# Recognition of an insulinase family protein by a minibinder

The target is an insulinase family protein from Pseudomonas viridiflava, and the sequence used here may represent a single domain.

Target sequence: GKRWQTQASPSSESAVVLFCPAPSASAEDEAARRMLAHLLQARFYQRLRVELQLGYAVFSGIRQIDGTTGLLFGVQSPVCDVDQLVAHIEDFLSALPELITNA

The site is largely helical, with contributions from neighboring strands and loops. The 91-residue minibinder lays its first helix across it and makes further contacts through strands and loops.

Starting binder: MDLKNLSIQEKIDYLTSLIKDKLKEFKRRFGDDAVSFEEGDDDVDLFVKPEHAAAALEFLPDDVDDVDDPDVYIVVNEDGERHRYPLNRRR

In silico complex, binder last:
């Protein structure tokens, strides 16, 4: 399963933090994952914060948590519940392959 | 490829593999030793030959010009000196 922390309340924002550990076997694997994180960072913000207006706290990047390196996505939203936020992250990732292959 | 049925982790693994394919193509075009990697605490260096530095900087798609805290660098050895360039595009 996924590692995450989430909190919802009746009159406040929902939040999702997804941490996707990287089973890195080489420096090449780590470089590719860091290039991916760099490539998606501004686009993740643009899509979820600016275009979809889900909330003000939208961020992503490589993080090291308890000695484990992975790719982290964070979203706080007053308009979406946790399941909807996860779905937006999934949709965002599903749209990225052309960006990588065509540039 | 349609990623809809993949988990988030599987989507990330697939996207990572696409980037690895571009690195592999770079090696096919310029030689197996055209790029090598060194992992640091907070970053990764891509070592390239000087004659391939411009191609390496343009090889990966990056439509964001962000130099404040780069995670990946292109490292070029010229005349015994190392030169590090962040992997990004200028505006």
């Amino acid at each position: 399963g996924k590692r995450w922390q989430t909190q919802a309340s009746p009159s406040s924002e929902s939040a999702v933090v997804l941490f996707c550990p990287a089973p890195s076997a080489s420096a090449e694997d780590e470089a590719a994952r860091r290039m991916l994180a760099h490539l998606l960072q501004a686009r993740f913000y643009q899509r979820l914060r600016v275009e979809l207006q889900l909330g003000y706290a939208v961020f992503s990047g490589i993080r090291q948590i308890d000695g484990t390196t992975g790719l982290l996505f964070g979203v706080q939203s007053p308009v979406c519940d946790v399941d909807q936020l996860v779905a937006h992250i999934e949709d965002f990732l599903s749209a990225l392959p052309e960006l990588i292959t065509n540039a | 490829m349609d990623l809809k049925n993949l988990s988030i982790q599987e989507k990330i693994d697939y996207l990572t593999s696409l980037i690895k394919d571009k690195l592999k193509e770079f090696k096919r075009r310029f030689g197996d030793d055209a790029v090598s990697f060194e992992e640091g605490d907070d970053d990764v260096d891509l070592f390239v030959k000087p004659e391939h530095a411009a191609a390496a900087l343009e090889f990966l798609p990056d439509d964001v010009d962000d130099v404040d805290d780069p995670d990946v660098y292109i490292v070029v050895n010229e005349d015994g000196e190392r030169h590090r360039y962040p992997l990004n595009r200028r505006r």

All structures and binding effects described here are computed, and none has been tested by experiment. Each mutation is made in the binder, and each mutant is compared with the incumbent, the best design up to that point.

## 1. D42→N

Predicted binding is unchanged by D42→N. The binder's loop aspartate makes a backbone hydrogen bond to target R34, whereas asparagine only grazes target R34 and Q64. Neither that bond nor the negative charge appears essential, and the starting design remains the incumbent.

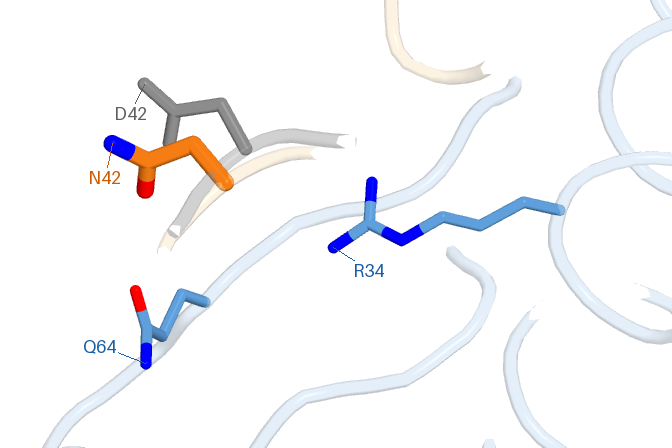
D42→N beside target R34 and Q64, with the old side chain in gray, the new one in orange and target residues in blue. Here and below, any dashes link polar atoms that lie close in one sampled model; a bond that most other predictions lack is treated as absent in the text.

## 2. D71→S

The D71→S mutant is expected to be a stronger binder. This loop position gives up a salt bridge with target R34, but serine hydrogen-bonds to that residue's backbone and uses its own backbone to bond with target H38. Binder V72 shifts its packing from target R34 to H38. A small polar group may seat the loop better than a carboxylate, despite slight packing losses elsewhere. The mutant becomes the incumbent.

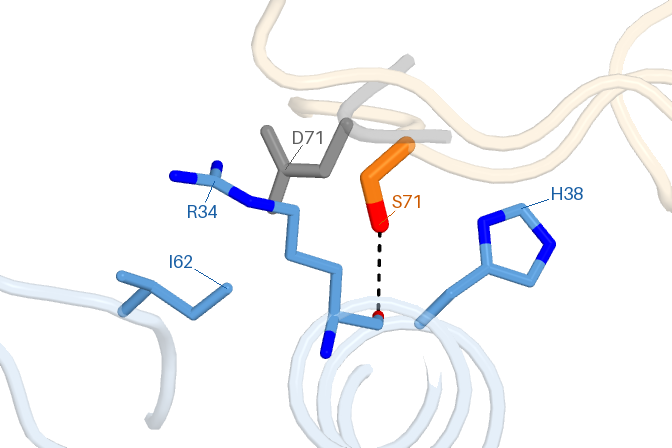
D71→S with target R34, H38 and I62.

## 3. L46→E and D62→G

Together, L46→E and D62→G greatly reduce predicted binding. In the incumbent, strand residue L46 lightly brushes target M35, and loop residue D62 brushes target R43. The mutant cannot be placed reliably on the target. A charge in a nonpolar strand position or a looser loop could be responsible, and neither mutation is kept.

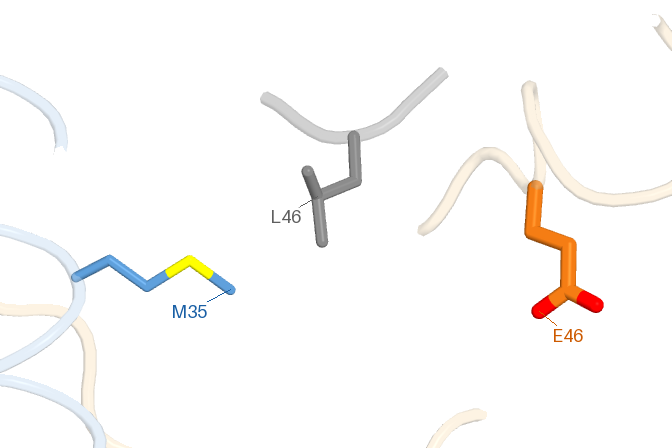
L46→E near target M35, with the mutant superposed on the earlier pose.

## 4. L18→I

L18→I is predicted to be neutral. Leucine in the binder's first helix rests against target P97 and T101, while isoleucine retains only P97. The position seems to tolerate a differently branched hydrocarbon, but with no advantage, leucine stays.

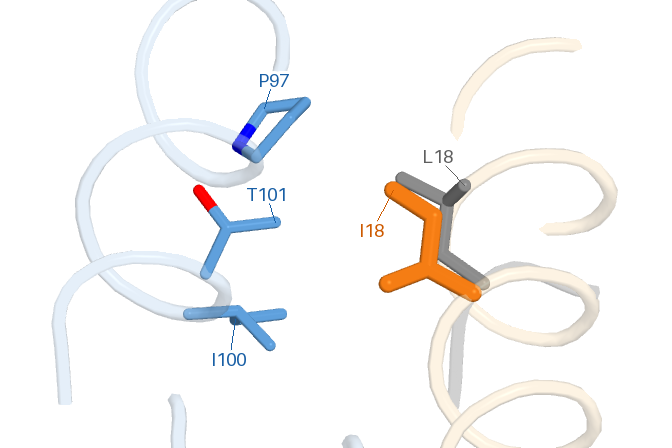
L18→I with target P97, I100 and T101.

## 5. L3→A and L60→F

Combining L3→A with L60→F leaves predicted binding unchanged. Shortening binder loop residue 3 removes its packing against target S94 and P97. In the second helix, phenylalanine only skims target M35, which leucine contacted more fully. New contacts, including a salt bridge from binder E39 to target R34, may compensate. The incumbent stands.

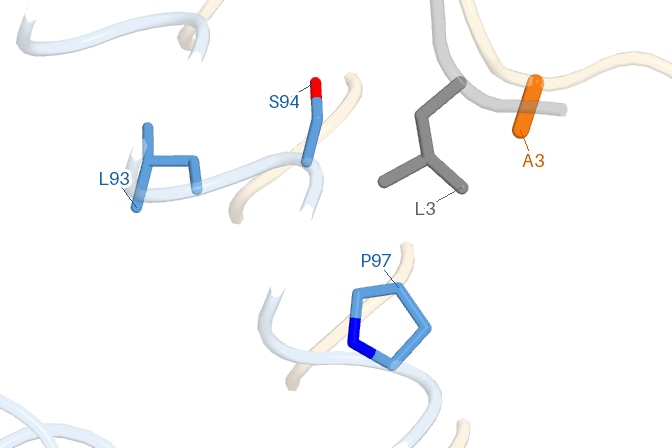
L3→A with target L93, S94 and P97.

## 6. L3→A and F37→L

The calculation neither favors nor disfavors L3→A with F37→L. Alanine again loses most of the binder loop's contact with target S94 and P97. On the first strand, leucine keeps phenylalanine's contact with target A31 and exchanges A27 for E28, suggesting that an aromatic ring is optional here. Neither mutation is adopted.

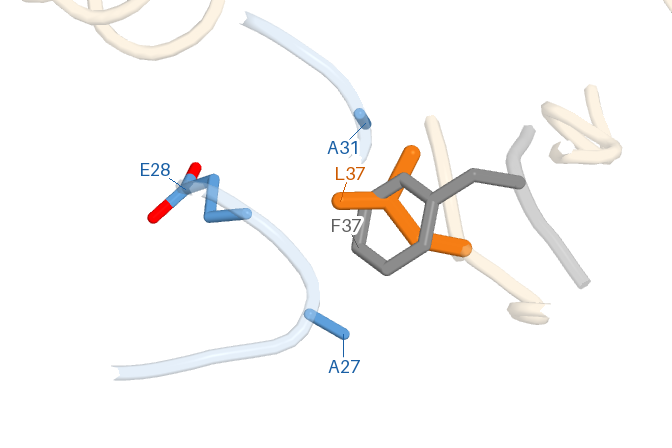
F37→L with target A27, E28 and A31.

## 7. L15→F and V44→Q

Predicted binding is reduced by L15→F with V44→Q. Binder L15, in the first helix, fits among target L36, L93, L96, P97 and I100. Phenylalanine loses L96, and its binder neighbors Y14 and L18 lose target P97, perhaps because the ring is too bulky. On the second strand, glutamine contacts target R34 instead of valine's partner A31. Either change could be costly, and both are discarded.

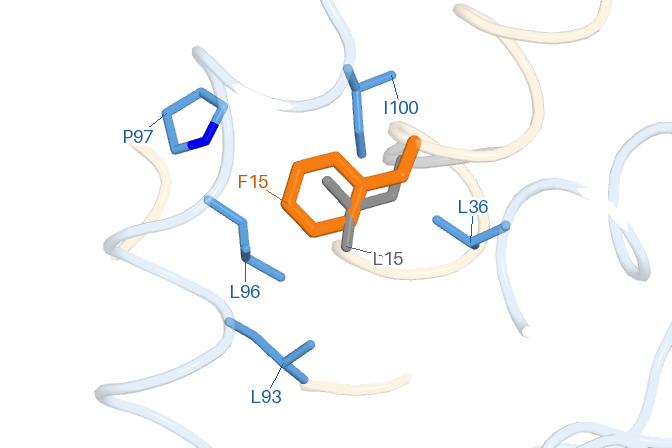
L15→F among target L36, L93, L96, P97 and I100.

## 8. L60→K

L60→K is predicted to be strongly deleterious. Leucine in the second helix lies against target M35, whereas lysine finds no consistent partner. Binder V64 and V72 also lose target A42 and H38, respectively. Since phenylalanine was tolerated in an earlier pair, this position probably needs nonpolar character. Leucine is retained.

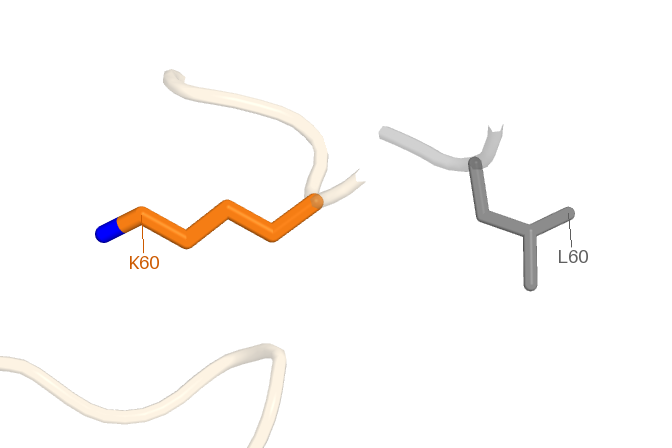
L60→K, with the old binder superposed on the new pose and no target residue near enough to draw.

## 9. I19→K and D68→P

With I19→K and D68→P, predicted binding is greatly improved. In the first helix, lysine preserves isoleucine's contacts with target A32, M35 and L36 and reaches L39 in place of I100. Lysine's methylene chain can pack like a hydrocarbon while leaving its charged tip exposed. Loop residue 68 only grazes target Q41 before and after, although proline may stiffen the loop. Binder S71 also gains a hydrogen bond to target R34. The two mutations' contributions cannot be separated, and both enter the new incumbent.

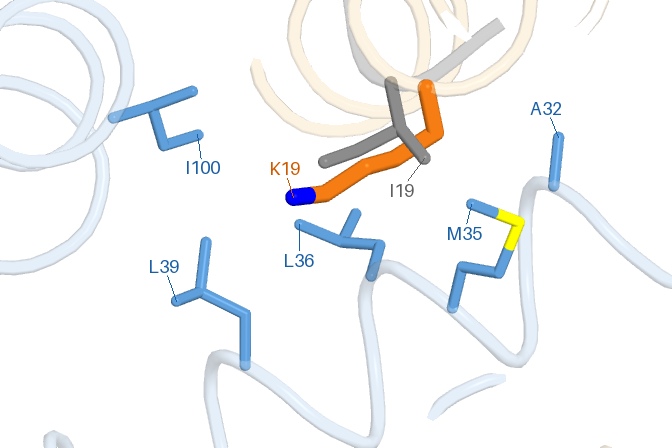
I19→K with target A32, M35, L36, L39 and I100.

## 10. Q9→Y and K19→F

The mutant carrying Q9→Y and K19→F is expected to be a much weaker binder. Both lie in the first helix. Tyrosine contacts target C20 instead of K2, and phenylalanine keeps all of lysine's partners while adding target I100. Binder L87 loses its backbone hydrogen bond to target H38, but the contacts do not clearly explain so large a decline. The incumbent is kept.

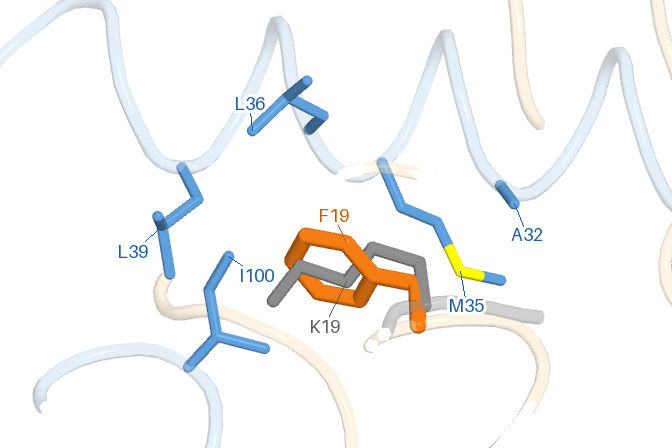
K19→F with target A32, M35, L36, L39 and I100.

## 11. T16→A

T16→A is disfavored by the calculation. Threonine in the first helix sits against target A32 and R33, which alanine scarcely reaches, and binder K20 also loses target A32. Threonine's extra volume probably fills a gap between the helices, and it is retained.

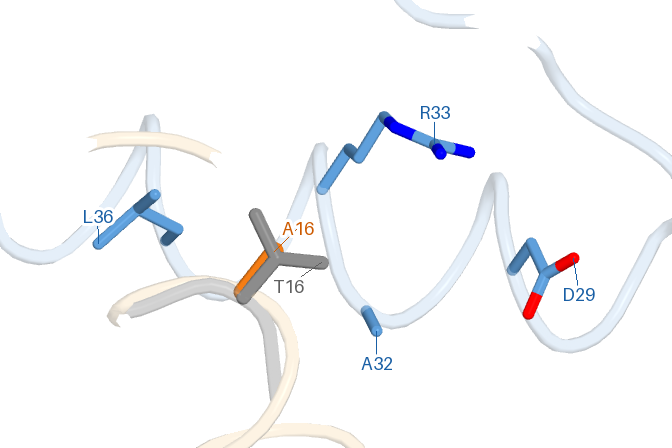
T16→A with target D29, A32, R33 and L36.

## 12. S71→K and L87→H

Predicted binding falls sharply with S71→K and L87→H. Serine's hydrogen bonds to target R34 and H38 disappear, leaving lysine in glancing contact with the like-charged arginine. Histidine keeps leucine's contact with target M35 but loses the backbone bond to H38. The loss of these polar anchors in the binder's loops is a plausible cause, though neither mutation is tested alone. Both are dropped.

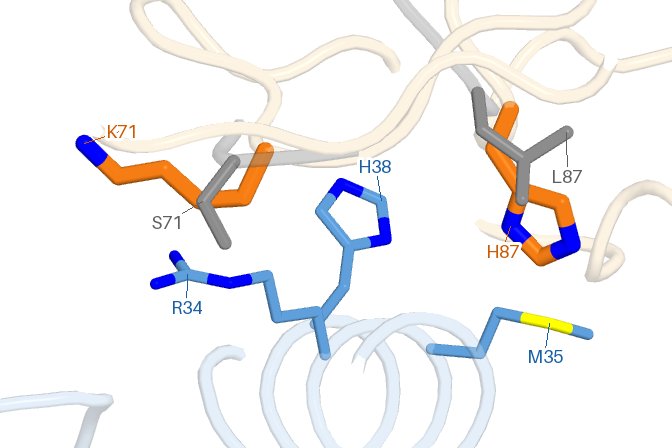
S71→K and L87→H with target R34, M35 and H38.

## 13. E39→Q

E39→Q makes no appreciable difference to predicted binding. Glutamate on the first strand lies against target A27 and E30, close to the latter's negative charge. Glutamine keeps both contacts and removes the like-charge pairing, which suggests that the repulsion costs little. The incumbent keeps glutamate.

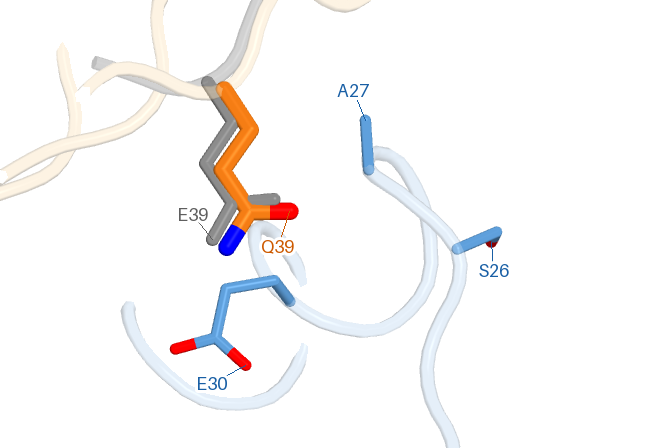
E39→Q with target S26, A27 and E30.

## 14. E39→A and V67→L

The calculation strongly disfavors E39→A with V67→L. Alanine loses the strand's contacts with target A27 and E30. Loop residue 67 still meets target H38, but binder L87 loses its backbone bond to that histidine. Length may matter more than charge at binder position 39, or the larger leucine may disturb the loops. Neither change is carried forward.

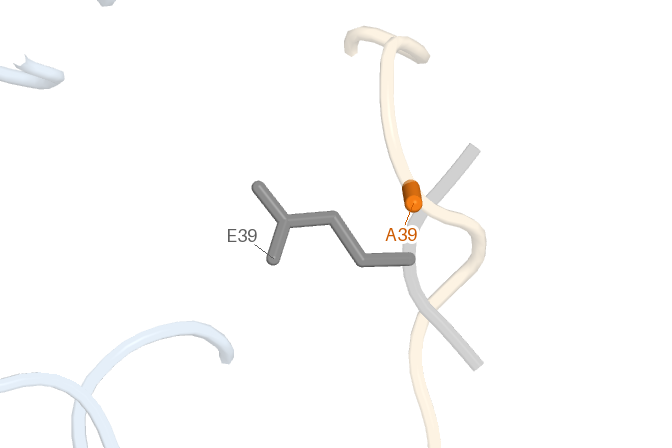
E39→A, with the old binder superposed on the new pose and no target residue within drawing range.

## 15. L15→N and E38→R

L15→N with E38→R is predicted to weaken binding greatly. Of leucine's partners, target L36, L93, L96 and P97, asparagine keeps only L36, and the binder shifts position. Strand residue 38 merely trades a faint contact with target A27 for one with R34. A polar amide in the nonpolar patch is the likelier cause, and the pair is rejected.

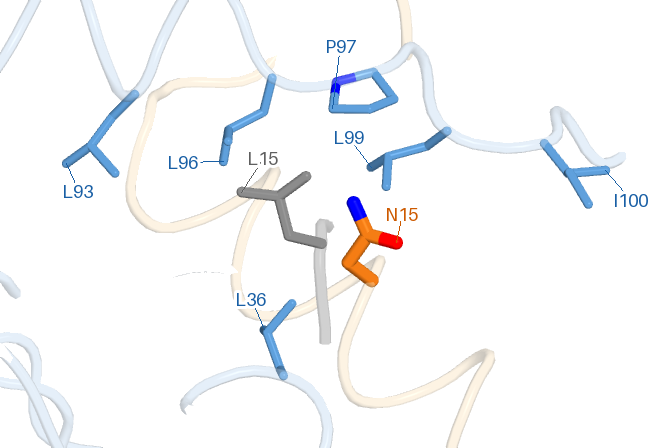
L15→N with target L36, L93, L96, P97, L99 and I100.

## 16. L15→K

On its own, L15→K is predicted to be highly deleterious. Leucine's packing against target L36, L93, L96 and P97 gives way to a complex with no dependable arrangement. Unlike binder position 19, this helical position probably leaves lysine no way to avoid burying its charge. Leucine stays.

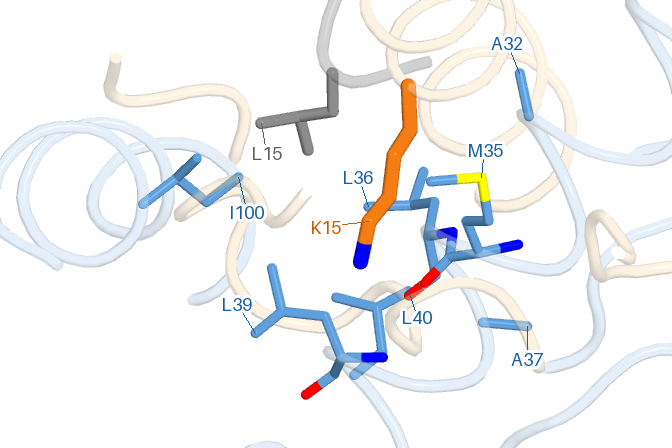
L15→K near target M35, L36, L39 and I100, with the mutant superposed on the earlier pose.

## 17. F37→S

A much weaker binder is expected from F37→S. Phenylalanine covers target A27, E28 and A31, whereas serine only brushes the alanines. Binder E39 also loses target A27, and binder S71 loses target R34. Given the earlier tolerance of leucine, nonpolar bulk appears to hold this strand in place. Phenylalanine is kept.

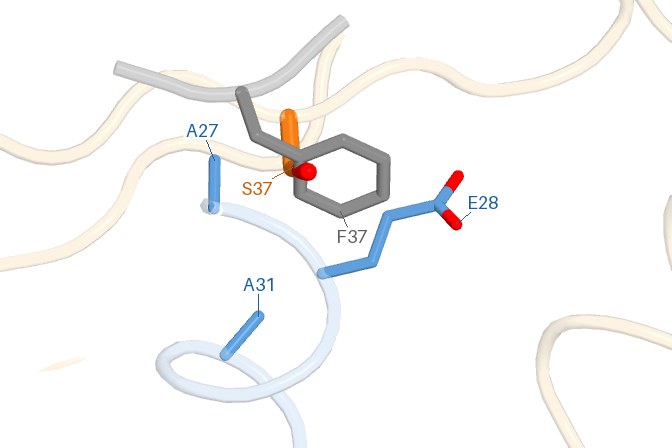
F37→S with target A27, E28 and A31.

## 18. L3→K and L23→Y

Predicted binding is severely reduced by L3→K with L23→Y. In the incumbent, loop residue L3 contacts target S94 and P97, and L23 in the first helix contacts target M35. The mutant has no reliably modeled placement. Tyrosine may crowd the interface, or lysine may be less acceptable than alanine was at binder position 3. Both leucines remain.

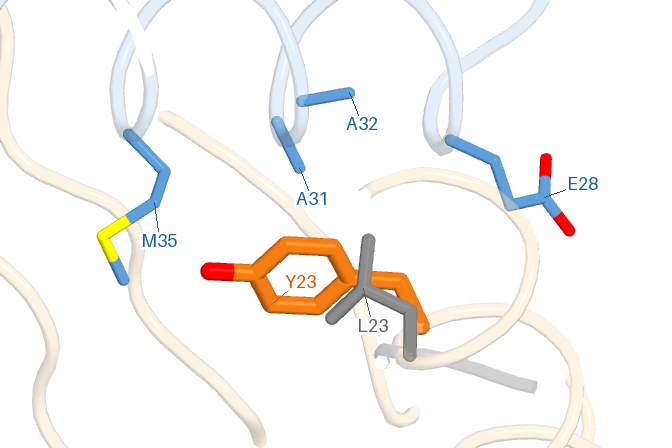
L23→Y with target E28, A31, A32 and M35.

## 19. L23→I and D41→E

The pair L23→I and D41→E is predicted to be neutral. Isoleucine preserves the helix's contact with target M35 and adds E28, while the binder's loop loses a backbone hydrogen bond from residue 41 to target Q64. The effects may be small or may cancel, and the incumbent is unchanged.

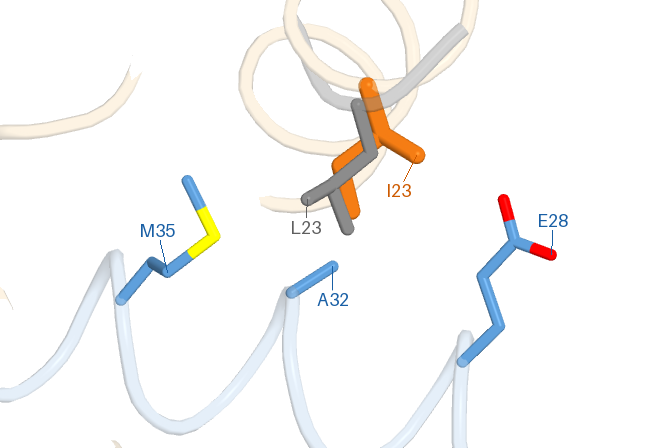
L23→I with target E28, A32 and M35.

## What the target favors

The best design is mutant 9, which carries D71→S, I19→K and D68→P. Its interface is modeled with confidence, and its predicted binding is greatly improved over the start.

Final binder: MDLKNLSIQEKIDYLTSLKKDKLKEFKRRFGDDAVSFEEGDDDVDLFVKPEHAAAALEFLPDDVDDVPDPSVYIVVNEDGERHRYPLNRRR

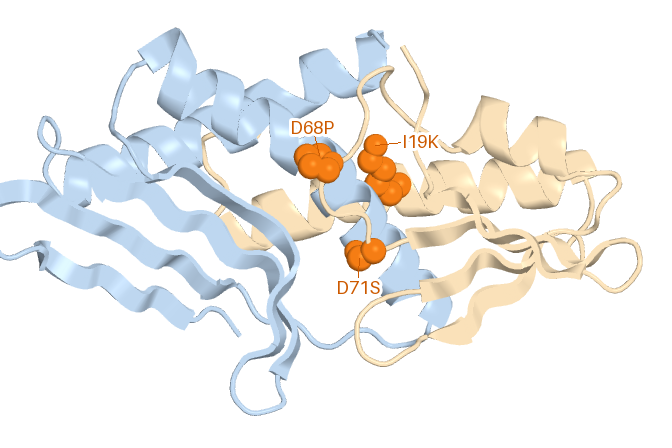
The final complex, with the target in pale blue, the binder in pale orange and the mutated side chains as orange spheres.

The predictions favor a first helix that fits the target's nonpolar surface closely. Binder position 15 is best served by leucine against target L36, L93, L96 and P97, and position 16 by threonine rather than alanine against target A32 and R33. Lysine at binder position 19, lying across target M35 and L39, is favored in combination with proline at 68. Leucine or isoleucine suits binder positions 18 and 23.

Beyond that helix, the calculations favor a substantial hydrophobic side chain at binder position 37, over target A31, and a nonpolar one at 60. Glutamate and glutamine serve equally at 39. At binder position 71, a small hydrogen-bonding serine is preferred to a salt-bridging aspartate, and the loop backbone bonds from binder S71 and L87 to target H38 appear worth preserving.

The clearest predicted liabilities in the binder are lysine at 15 or 60 and truncation at 16 or 37. Aromatic residues at 15, 19 or 23 and lysine at 71 also warrant caution, although each appears only alongside a second mutation.